Substitutions in a nanobody against a YdhG-like protein

The target is a YdhG-like domain-containing protein from Occultella: MGGRVEDVTGGLDAPVREIVQRLRDLVAGTIPQVLEEPDPASGLIGYSFKPGTYTFLVAGIAPHTAHVNLMFARGAELADHDPGELLEGTGKRARHIRFVTATDVDRPGIQELLAEAARRTPRP

The starting nanobody is: QVQLVESGGGLVQAGGSLRLSCAASGFTSKIYTMGWYRQAPGKQRELVAAIIFGRYLEYADFVKGRFTISRGNAKNTVYLQMNSLSVEDTAVYYCATEQEDDDGSIDYDYWGQGTQVTVSS

In silico complex, binder last:
Amino acid sequence: MGGRVEDVTGGLDAPVREIVQRLRDLVAGTIPQVLEEPDPASGLIGYSFKPGTYTFLVAGIAPHTAHVNLMFARGAELADHDPGELLEGTGKRARHIRFVTATDVDRPGIQELLAEAARRTPRP
Amino acid sequence: QVQLVESGGGLVQAGGSLRLSCAASGFTSKIYTMGWYRQAPGKQRELVAAIIFGRYLEYADFVKGRFTISRGNAKNTVYLQMNSLSVEDTAVYYCATEQEDDDGSIDYDYWGQGTQVTVSS
């Protein structure tokens, strides 16, 4: 058995843990076939259609001391599907959305980006 | 100060193997991605293999199962095991890393000096 979510989030303050839980619920509700892959060593909760390769990675939840990032593996490709300009970052592939409070999860466009990210991600 | 130390390059006969190593030091944030790139004379630098977000592997199509990227026991060390080498694999091989800064931006911030791999026919 891989890591547990509690092993990623157990040292974080309650407001950050709430953001993580809200994002977990949103991902599971948006992409019900996706695998949730907590990794305490990297401090990330990954979401993929098959463990182990970047090809099947859709998204990840990266908690920090005072905020949480929702990372999109193909975020650079999603810019044309981001009318709210939610995506941040300058890398070649990944982008992220930053969450400071739990109500940031309610911003419009996040679920649509997750759905589109899943559609663009190959299935095994 | 962030440093990448590459080793393991050299001259090898076609069909042979080499193992490249990269040790990263001086980082103050998590390293989310470490990878190997190569540049042959007259060509653009290209991805060979990467470990992305600490655990998700990516290989270029030309690798075709011949190379394996792995992390060492130290979390800031990666290896590239290269098997079944051919003349087309002759290049300078670079280690590169990305780390997440405070705002979550991920970029290839640091590059090694490169190690020469030469495959003779």
């Amino acid at each position: 058995m891989g890591g547990r979510v509690e092993d990623v989030t157990g040292g974080l303050d309650a407001p950050v843990r709430e953001i993580v839980q809200r994002l977990r619920d949103l991902v599971a509700g948006t992409i019900p076939q996706v695998l949730e892959e907590p990794d305490p060593a990297s401090g990330l909760i990954g979401y993929s259609f098959k463990p182990g390769t970047y090809t099947f990675l859709v998204a990840g939840i990266a908690p920090h001391t005072a905020h949480v990032n929702l990372m999109f593996a193909r975020g650079a490709e999603l810019a044309d599907h981001d009318p709210g300009e939610l995506l941040e970052g300058t890398g070649k592939r990944a982008r992220h959305i930053r969450f400071v409070t739990a109500t940031d999860v309610d911003r419009p466009g996040i679920q649509e980006l997750l759905a589109e990210a899943a559609r663009r991600t190959p299935r095994p | 100060q962030v440093q990448l130390v590459e080793s393991g390059g050299g001259l090898v006969q076609a069909g042979g193997s080499l193992r490249l190593s990269c040790a990263a030091s001086g980082f103050t944030s998590k390293i989310y991605t470490m990878g190997w790139y190569r540049q042959a004379p007259g060509k653009q630098r290209e991805l060979v293999a990467a470990i992305i977000f600490g655990r998700y592997l990516e290989y270029a199509d030309f690798v075709k199962g011949r190379f394996t990227i792995s992390r060492g026991n130290a979390k800031n060390t990666v290896y590239l095991q290269m098997n079944s080498l051919s003349v087309e694999d002759t290049a300078v091989y670079y280690c590169a890393t990305e780390q997440e800064d405070d705002d979550g931006s991920i970029d290839y911030d640091y590059w090694g000096q490169g190690t020469q791999v030469t495959v003779s026919s």

The site spans several target strands, nearby loops and the helical residue Y54. It mixes nonpolar side chains, such as L44 and M71, with polar ones, such as E37, D39, H64 and R93. Numbering is sequential along each chain, not by an antibody scheme, and residues below belong to the nanobody unless marked as the target's. All structures and binding effects, however plausible, are computed predictions rather than measurements. Each variant is compared with the working design, the best so far.

Q: K30 in CDR1 hydrogen-bonds to the backbone of target S42, R55 in CDR2 rests against target D39, and E100 in CDR3 hydrogen-bonds to target H64 and N69. What do K30R, R55K and E100Y do?

A: The variant ranks better and becomes the working design. R30 bonds to the target backbone at S42 and P63, and K55 at P38, while Y100 lies against target H64 without the glutamate's hydrogen bonds. The added backbone bonds may outweigh that loss, though no single substitution can be credited.

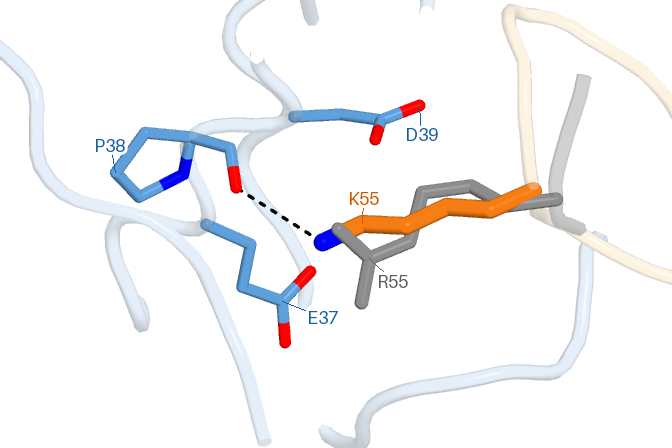
R55K beside target E37, P38 and D39, with the old side chain gray, the new one orange and target residues blue. Each close-up shows one of several predicted models, with close polar atoms joined by dashes; some don't hold up in repeat predictions, and the text doesn't count them.

Q: G54 only grazes target D39, S42 and L44, and D102 now just brushes target H64 and H67. How does G54E with D102P fare?

A: Predicted affinity is far lower. Neither new residue makes much contact, and Y32 loses its packing against target L44 and A62. Removing a glycine and adding a proline both restrict the backbone, which may disturb the loops.

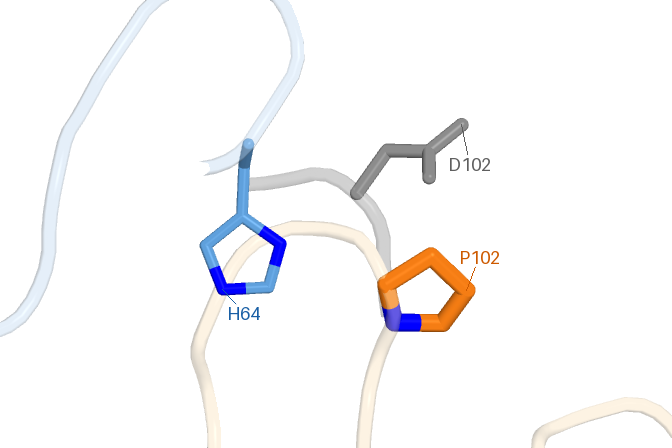
D102P near target H64.

Q: I52 and E58 both sit against target Y54, E58 forms a salt bridge with target R93, and D102 skims target H64 and H67. What follows from I52P, E58D and D102G?

A: The variant ranks worse. P52 and D58 still meet target Y54, the salt bridge survives, and G102 stays peripheral, so the contacts do not explain the drop.

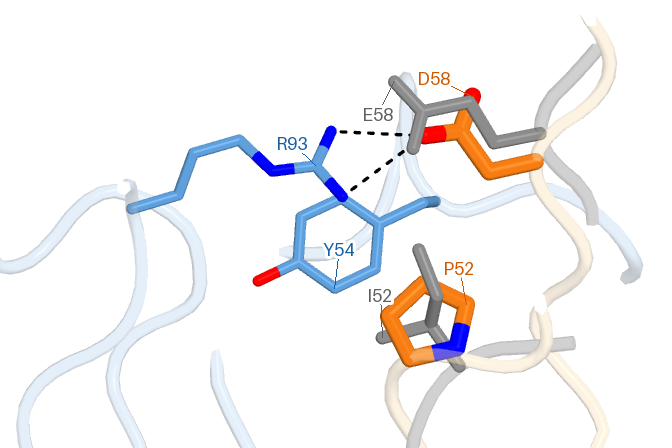
E58D and I52P with target Y54 and R93.

Q: Y100 leans on target H64, and D103 makes a backbone hydrogen bond with target R98. What is the effect of Y100I and D103W?

A: Predicted affinity is about the same, and the working design stays. Neither new residue holds a steady contact, while D102 settles against target H67. The lost contacts may contribute little, or the new one may offset them.

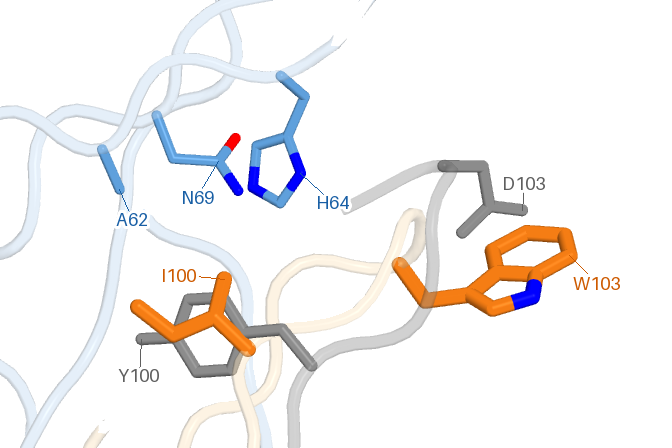
D103W and Y100I near target A62, H64 and N69, with the old binder laid onto the new pose.

Q: R30 bonds to the backbone of target S42 and P63. Y56 hydrogen-bonds to target E37 and nestles among target G46, G52, T53 and L57. What happens with R30H and Y56R?

A: The variant ranks far worse and cannot be placed reliably on the target. Arginine may fit poorly where the flat tyrosine ring sits, and histidine may lack the reach of R30.

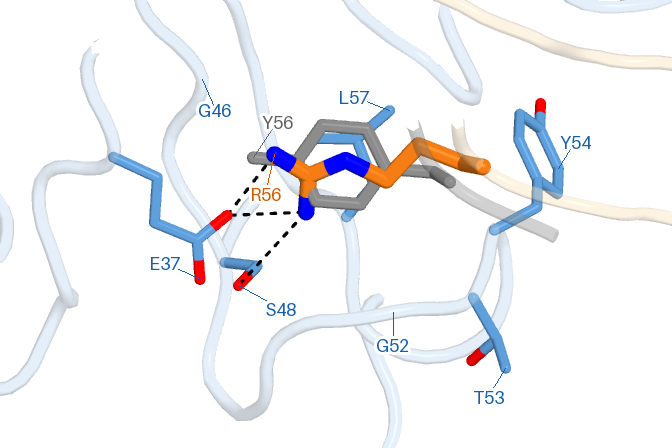
Y56R among target E37, G46, G52, T53, Y54 and L57.

Q: K55 touches target D39 and bonds to the backbone of target P38, while D102 hardly reaches target H64 and H67. What do K55V and D102E bring?

A: The modelled interaction gets stronger, and both substitutions carry forward. V55 keeps the contact with target D39 without the hydrogen bond, and E102 lies against target H67. Glutamate's extra length may help, but its share is not isolated.

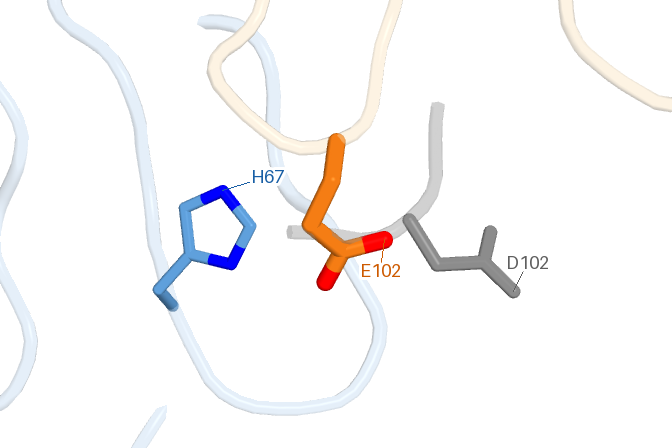
D102E beside target H67.

Q: F53 presses against target L44 and M71, L57 pairs backbone to backbone with target G52 and Y54, and E58 engages target Y54 and R93. How do F53G, L57T and E58Y compare?

A: They are predicted to destabilize the complex greatly. The pose shifts, G53 makes only glancing contact, and T57 loses the bond to target G52. Y58 hydrogen-bonds to target R93 in place of the salt bridge. Removing the phenyl ring from a nonpolar patch is a likely contributor.

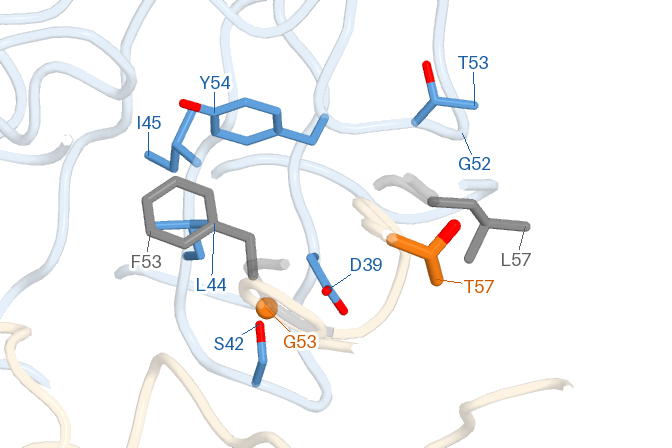
F53G and L57T with target D39, S42, L44, G52 and Y54.

Q: R30 bonds to the target backbone at S42 and P63, I52 contacts target Y54, and E58 pairs with target R93. Where do R30I, I52L and E58W leave the design?

A: Predicted affinity is lower. I30 meets target L44 and H64, and L52 and W58 both touch target Y54. The hydrogen bonds from position 30 and the salt bridge are gone, suggesting that nonpolar contact does not replace them.

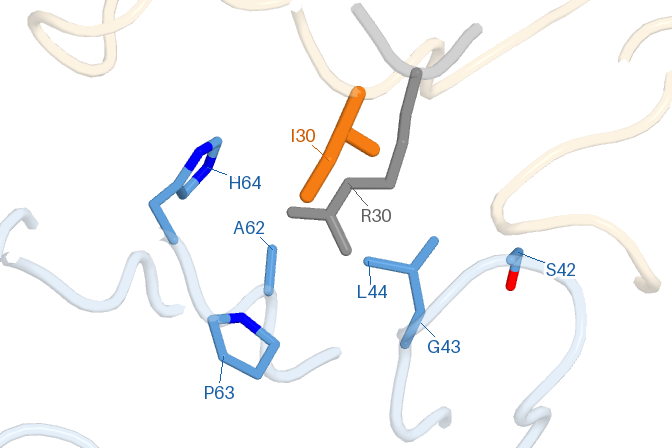
R30I near target S42, L44, P63 and H64.

Q: F53 covers target L44 and M71, and E102 rests on target H67. What results from F53N and E102L?

A: This variant ranks far worse, with no dependable model of the complex. A small polar amide is probably a poor partner for leucine and methionine, although E102L may also contribute.

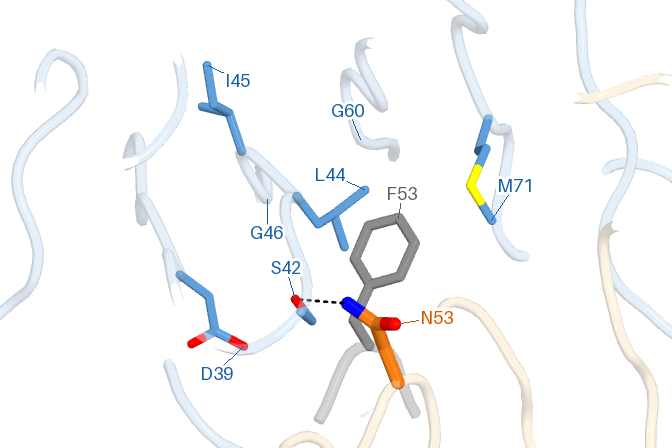
F53N with target L44, G46, G60 and M71.

Q: F53 contacts target L44 and M71, L57 bonds to the backbone of target G52 and Y54, and S105 grazes target T90. What about F53Q, L57Y and S105N?

A: The modelled interaction gets much weaker, and the nanobody's position is uncertain. Glutamine is longer than asparagine but still polar, which fits a preference for a nonpolar ring at 53 without proving it.

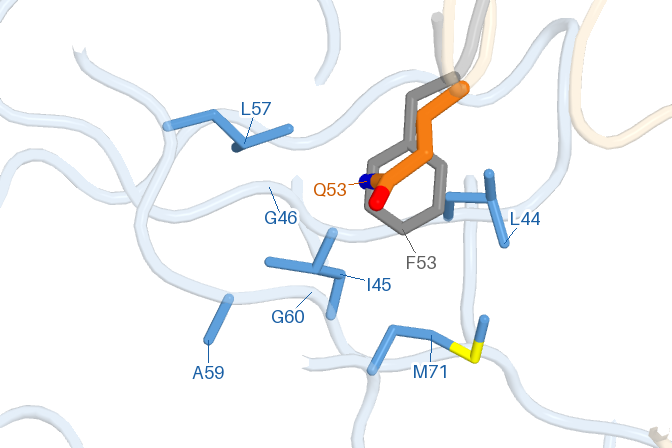
F53Q with target L44, G46, L57, G60 and M71.

Q: Y32 now lies against target M71, and D103 forms a salt bridge with target R98. How do Y32W and D103K perform?

A: The pair ranks worse. W32 spreads over target M71, A73 and A94, while K103 scarcely reaches target E88 and R98. Reversing the charge may cost something, but position 103 tolerates tryptophan in an earlier variant, so the bulkier ring at 32 could also be responsible.

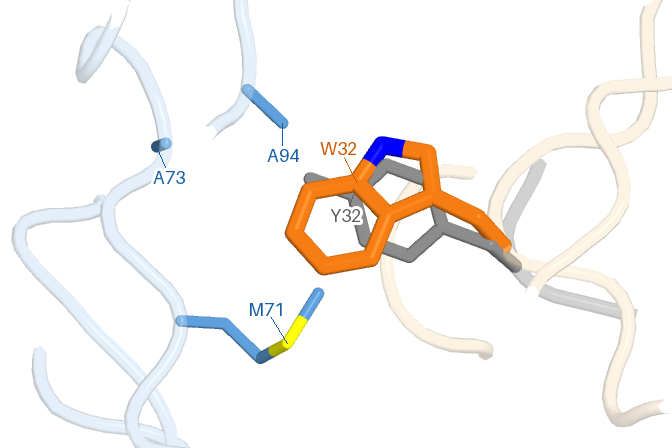
Y32W beside target M71, A73 and A94.

Q: R30 bonds to the backbone of target S42 and P63, E58 pairs with target R93, and G104 has no lasting contact. What comes of R30W, E58W and G104R?

A: They are predicted to destabilize the complex. W30 touches target S42 and A62 and hydrogen-bonds to target H64, W58 keeps only target Y54, and R104 finds no steady partner. Again, bulk seems not to compensate for the lost backbone bonds and salt bridge.

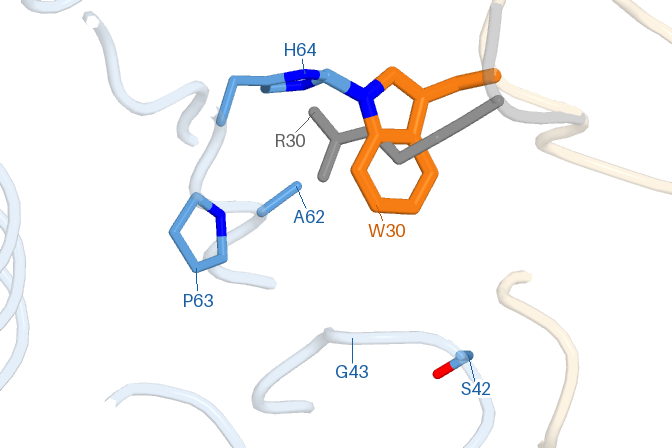
R30W near target S42, A62, P63 and H64, with the old binder laid onto the new pose.

Q: I52 sits on target Y54, D103 pairs with target R98, and S105 brushes target T90. What do I52L, D103G and S105N do?

A: Predicted affinity is much lower. L52 still meets target Y54 and N105 remains marginal, while G103 gives up the salt bridge. The contacts hardly explain so large a drop; altered shape at 52 or a looser CDR3 might play a part.

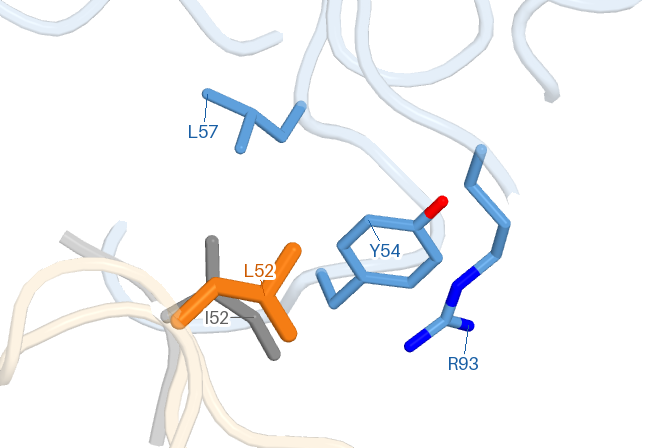
I52L with target Y54, L57 and R93.

Q: I52 touches the side chain of target Y54, and L57 bonds to the backbone of target G52 and Y54. How does I52P with L57I rank?

A: It ranks far worse. Both positions keep their contacts, although framework R71 loses a salt bridge with target D39. The cause is unclear, but proline and the beta-branched isoleucine could strain CDR2.

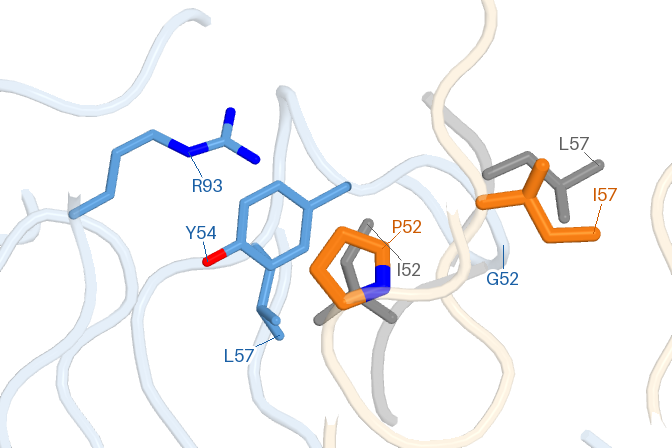
L57I and I52P with target G52, Y54, L57 and R93.

Q: I52 contacts target Y54, Y56 bonds to target E37 amid broad packing, and E58 pairs with target R93. What is expected of I52L, Y56H and E58Q?

A: The modelled interaction gets far weaker, and no trustworthy arrangement emerges. Histidine probably cannot match the reach of tyrosine, and neutral glutamine cannot form a salt bridge, so several losses may add up.

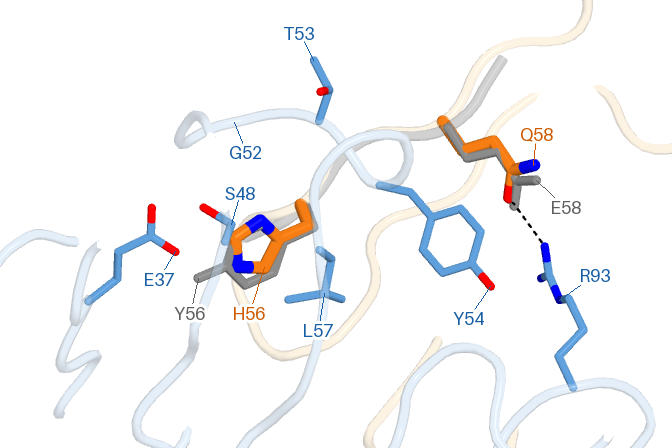
Y56H and E58Q with target E37, T53, Y54, L57 and R93.

Q: V55 rests against target D39, Y100 now touches target M71, and G104 has no steady partner. What happens with V55Q, Y100E and G104N?

A: They are predicted to stabilize the complex, and the variant becomes the working design. Q55 stays against target D39 and bonds to the backbone of target E37. E100 regains its hydrogen bonds to target H64 and N69, F53 adds contact with target A62, and N104 remains unengaged. The added hydrogen bonds plausibly account for the gain.

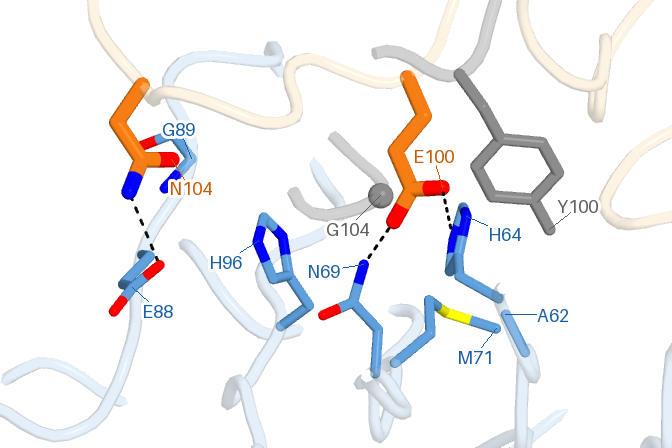
Y100E and G104N with target H64, N69, M71, E88 and H96.

Q: G54 skims target D39, S42 and L44, Y56 bonds to target E37, and E102 now bonds to target H64. How do G54Y, Y56E and E102D fare?

A: Predicted affinity is far lower, and the complex cannot be modelled with confidence. E56 would put a negative charge near target E37, and a tyrosine at nanobody position 54 may crowd the interface.

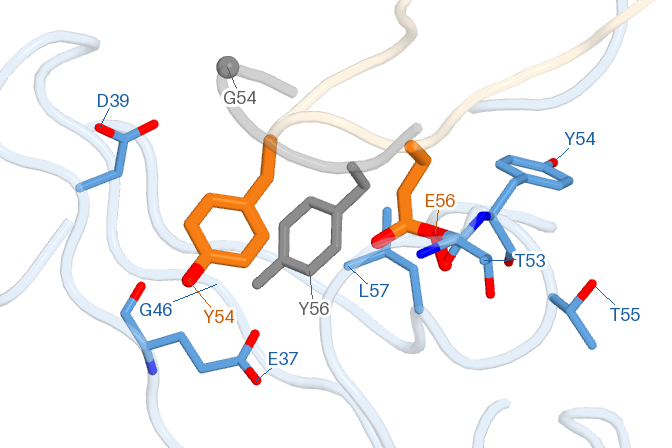
Y56E and G54Y with target E37, D39, G46, T53, Y54 and L57.

Q: Y56 bonds to target E37, L57 to the backbone of target G52 and Y54, and D107 to target T90. What follows from Y56R, L57I and D107T?

A: The variant ranks far worse, with no reliable placement. Arginine might seem suited to target E37, yet both variants carrying Y56R rank poorly. Ring shape may matter more than charge here, though other substitutions accompany it each time.

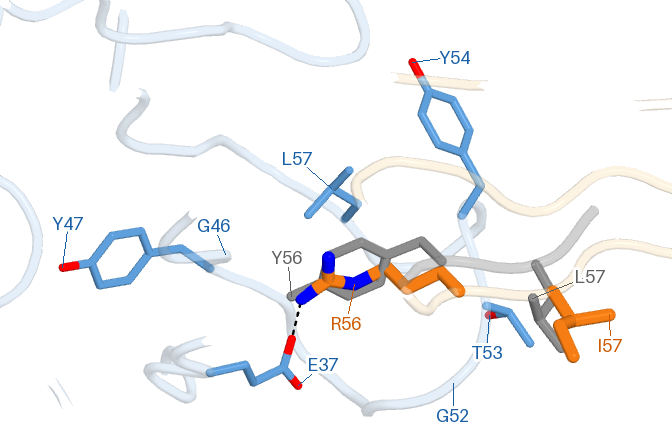
Y56R and L57I with target E37, G46, G52, T53, Y54 and L57.

The best design overall is the working design formed by V55Q, Y100E and G104N. It differs from the start by K30R, R55Q, D102E and G104N, ranks far better, and has a confidently predicted interface.

Its sequence is: QVQLVESGGGLVQAGGSLRLSCAASGFTSRIYTMGWYRQAPGKQRELVAAIIFGQYLEYADFVKGRFTISRGNAKNTVYLQMNSLSVEDTAVYYCATEQEDEDNSIDYDYWGQGTQVTVSS

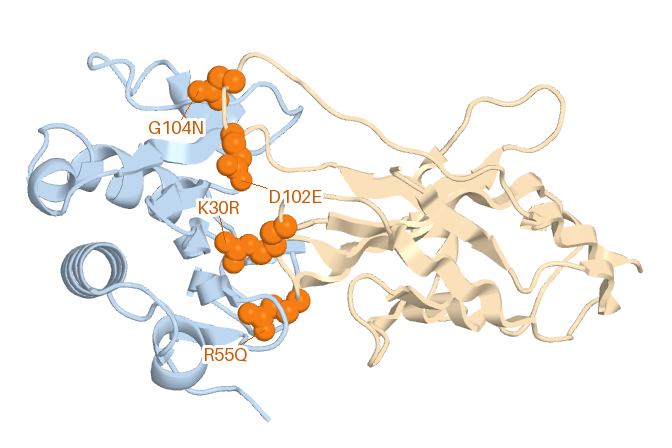
The whole final complex, with the target pale blue, the nanobody pale orange and side chains that differ from the start as orange spheres.

For this target, the predictions favor an interface centered on CDR2, although substitutions always come in groups and individual roles are inferred. F53 supplies a nonpolar ring for target L44, A62 and M71. Y56 combines a broadly packed ring with a hydrogen bond to target E37. I52 and E58 sit against target Y54, with the acid also pairing with target R93, while the L57 backbone bonds to target G52 and Y54. Every variant that alters any of these nanobody residues, or G54, ranks worse.

Around this core, the predictions favor polar side chains with reach: arginine at 30 and glutamine at 55 for the target backbone, and glutamates at 100 and 102 for the patch around target H64. Y32 packs beside target L44 and A62, framework R71 pairs with target D39, and D107 bonds to target T90. Positions 55 and 100 accept the most variety. The predictions argue against small or polar residues at 53, charged residues or histidine at 56, proline or leucine at 52, and trading the polar bonds at 30 and 58 for hydrophobic bulk.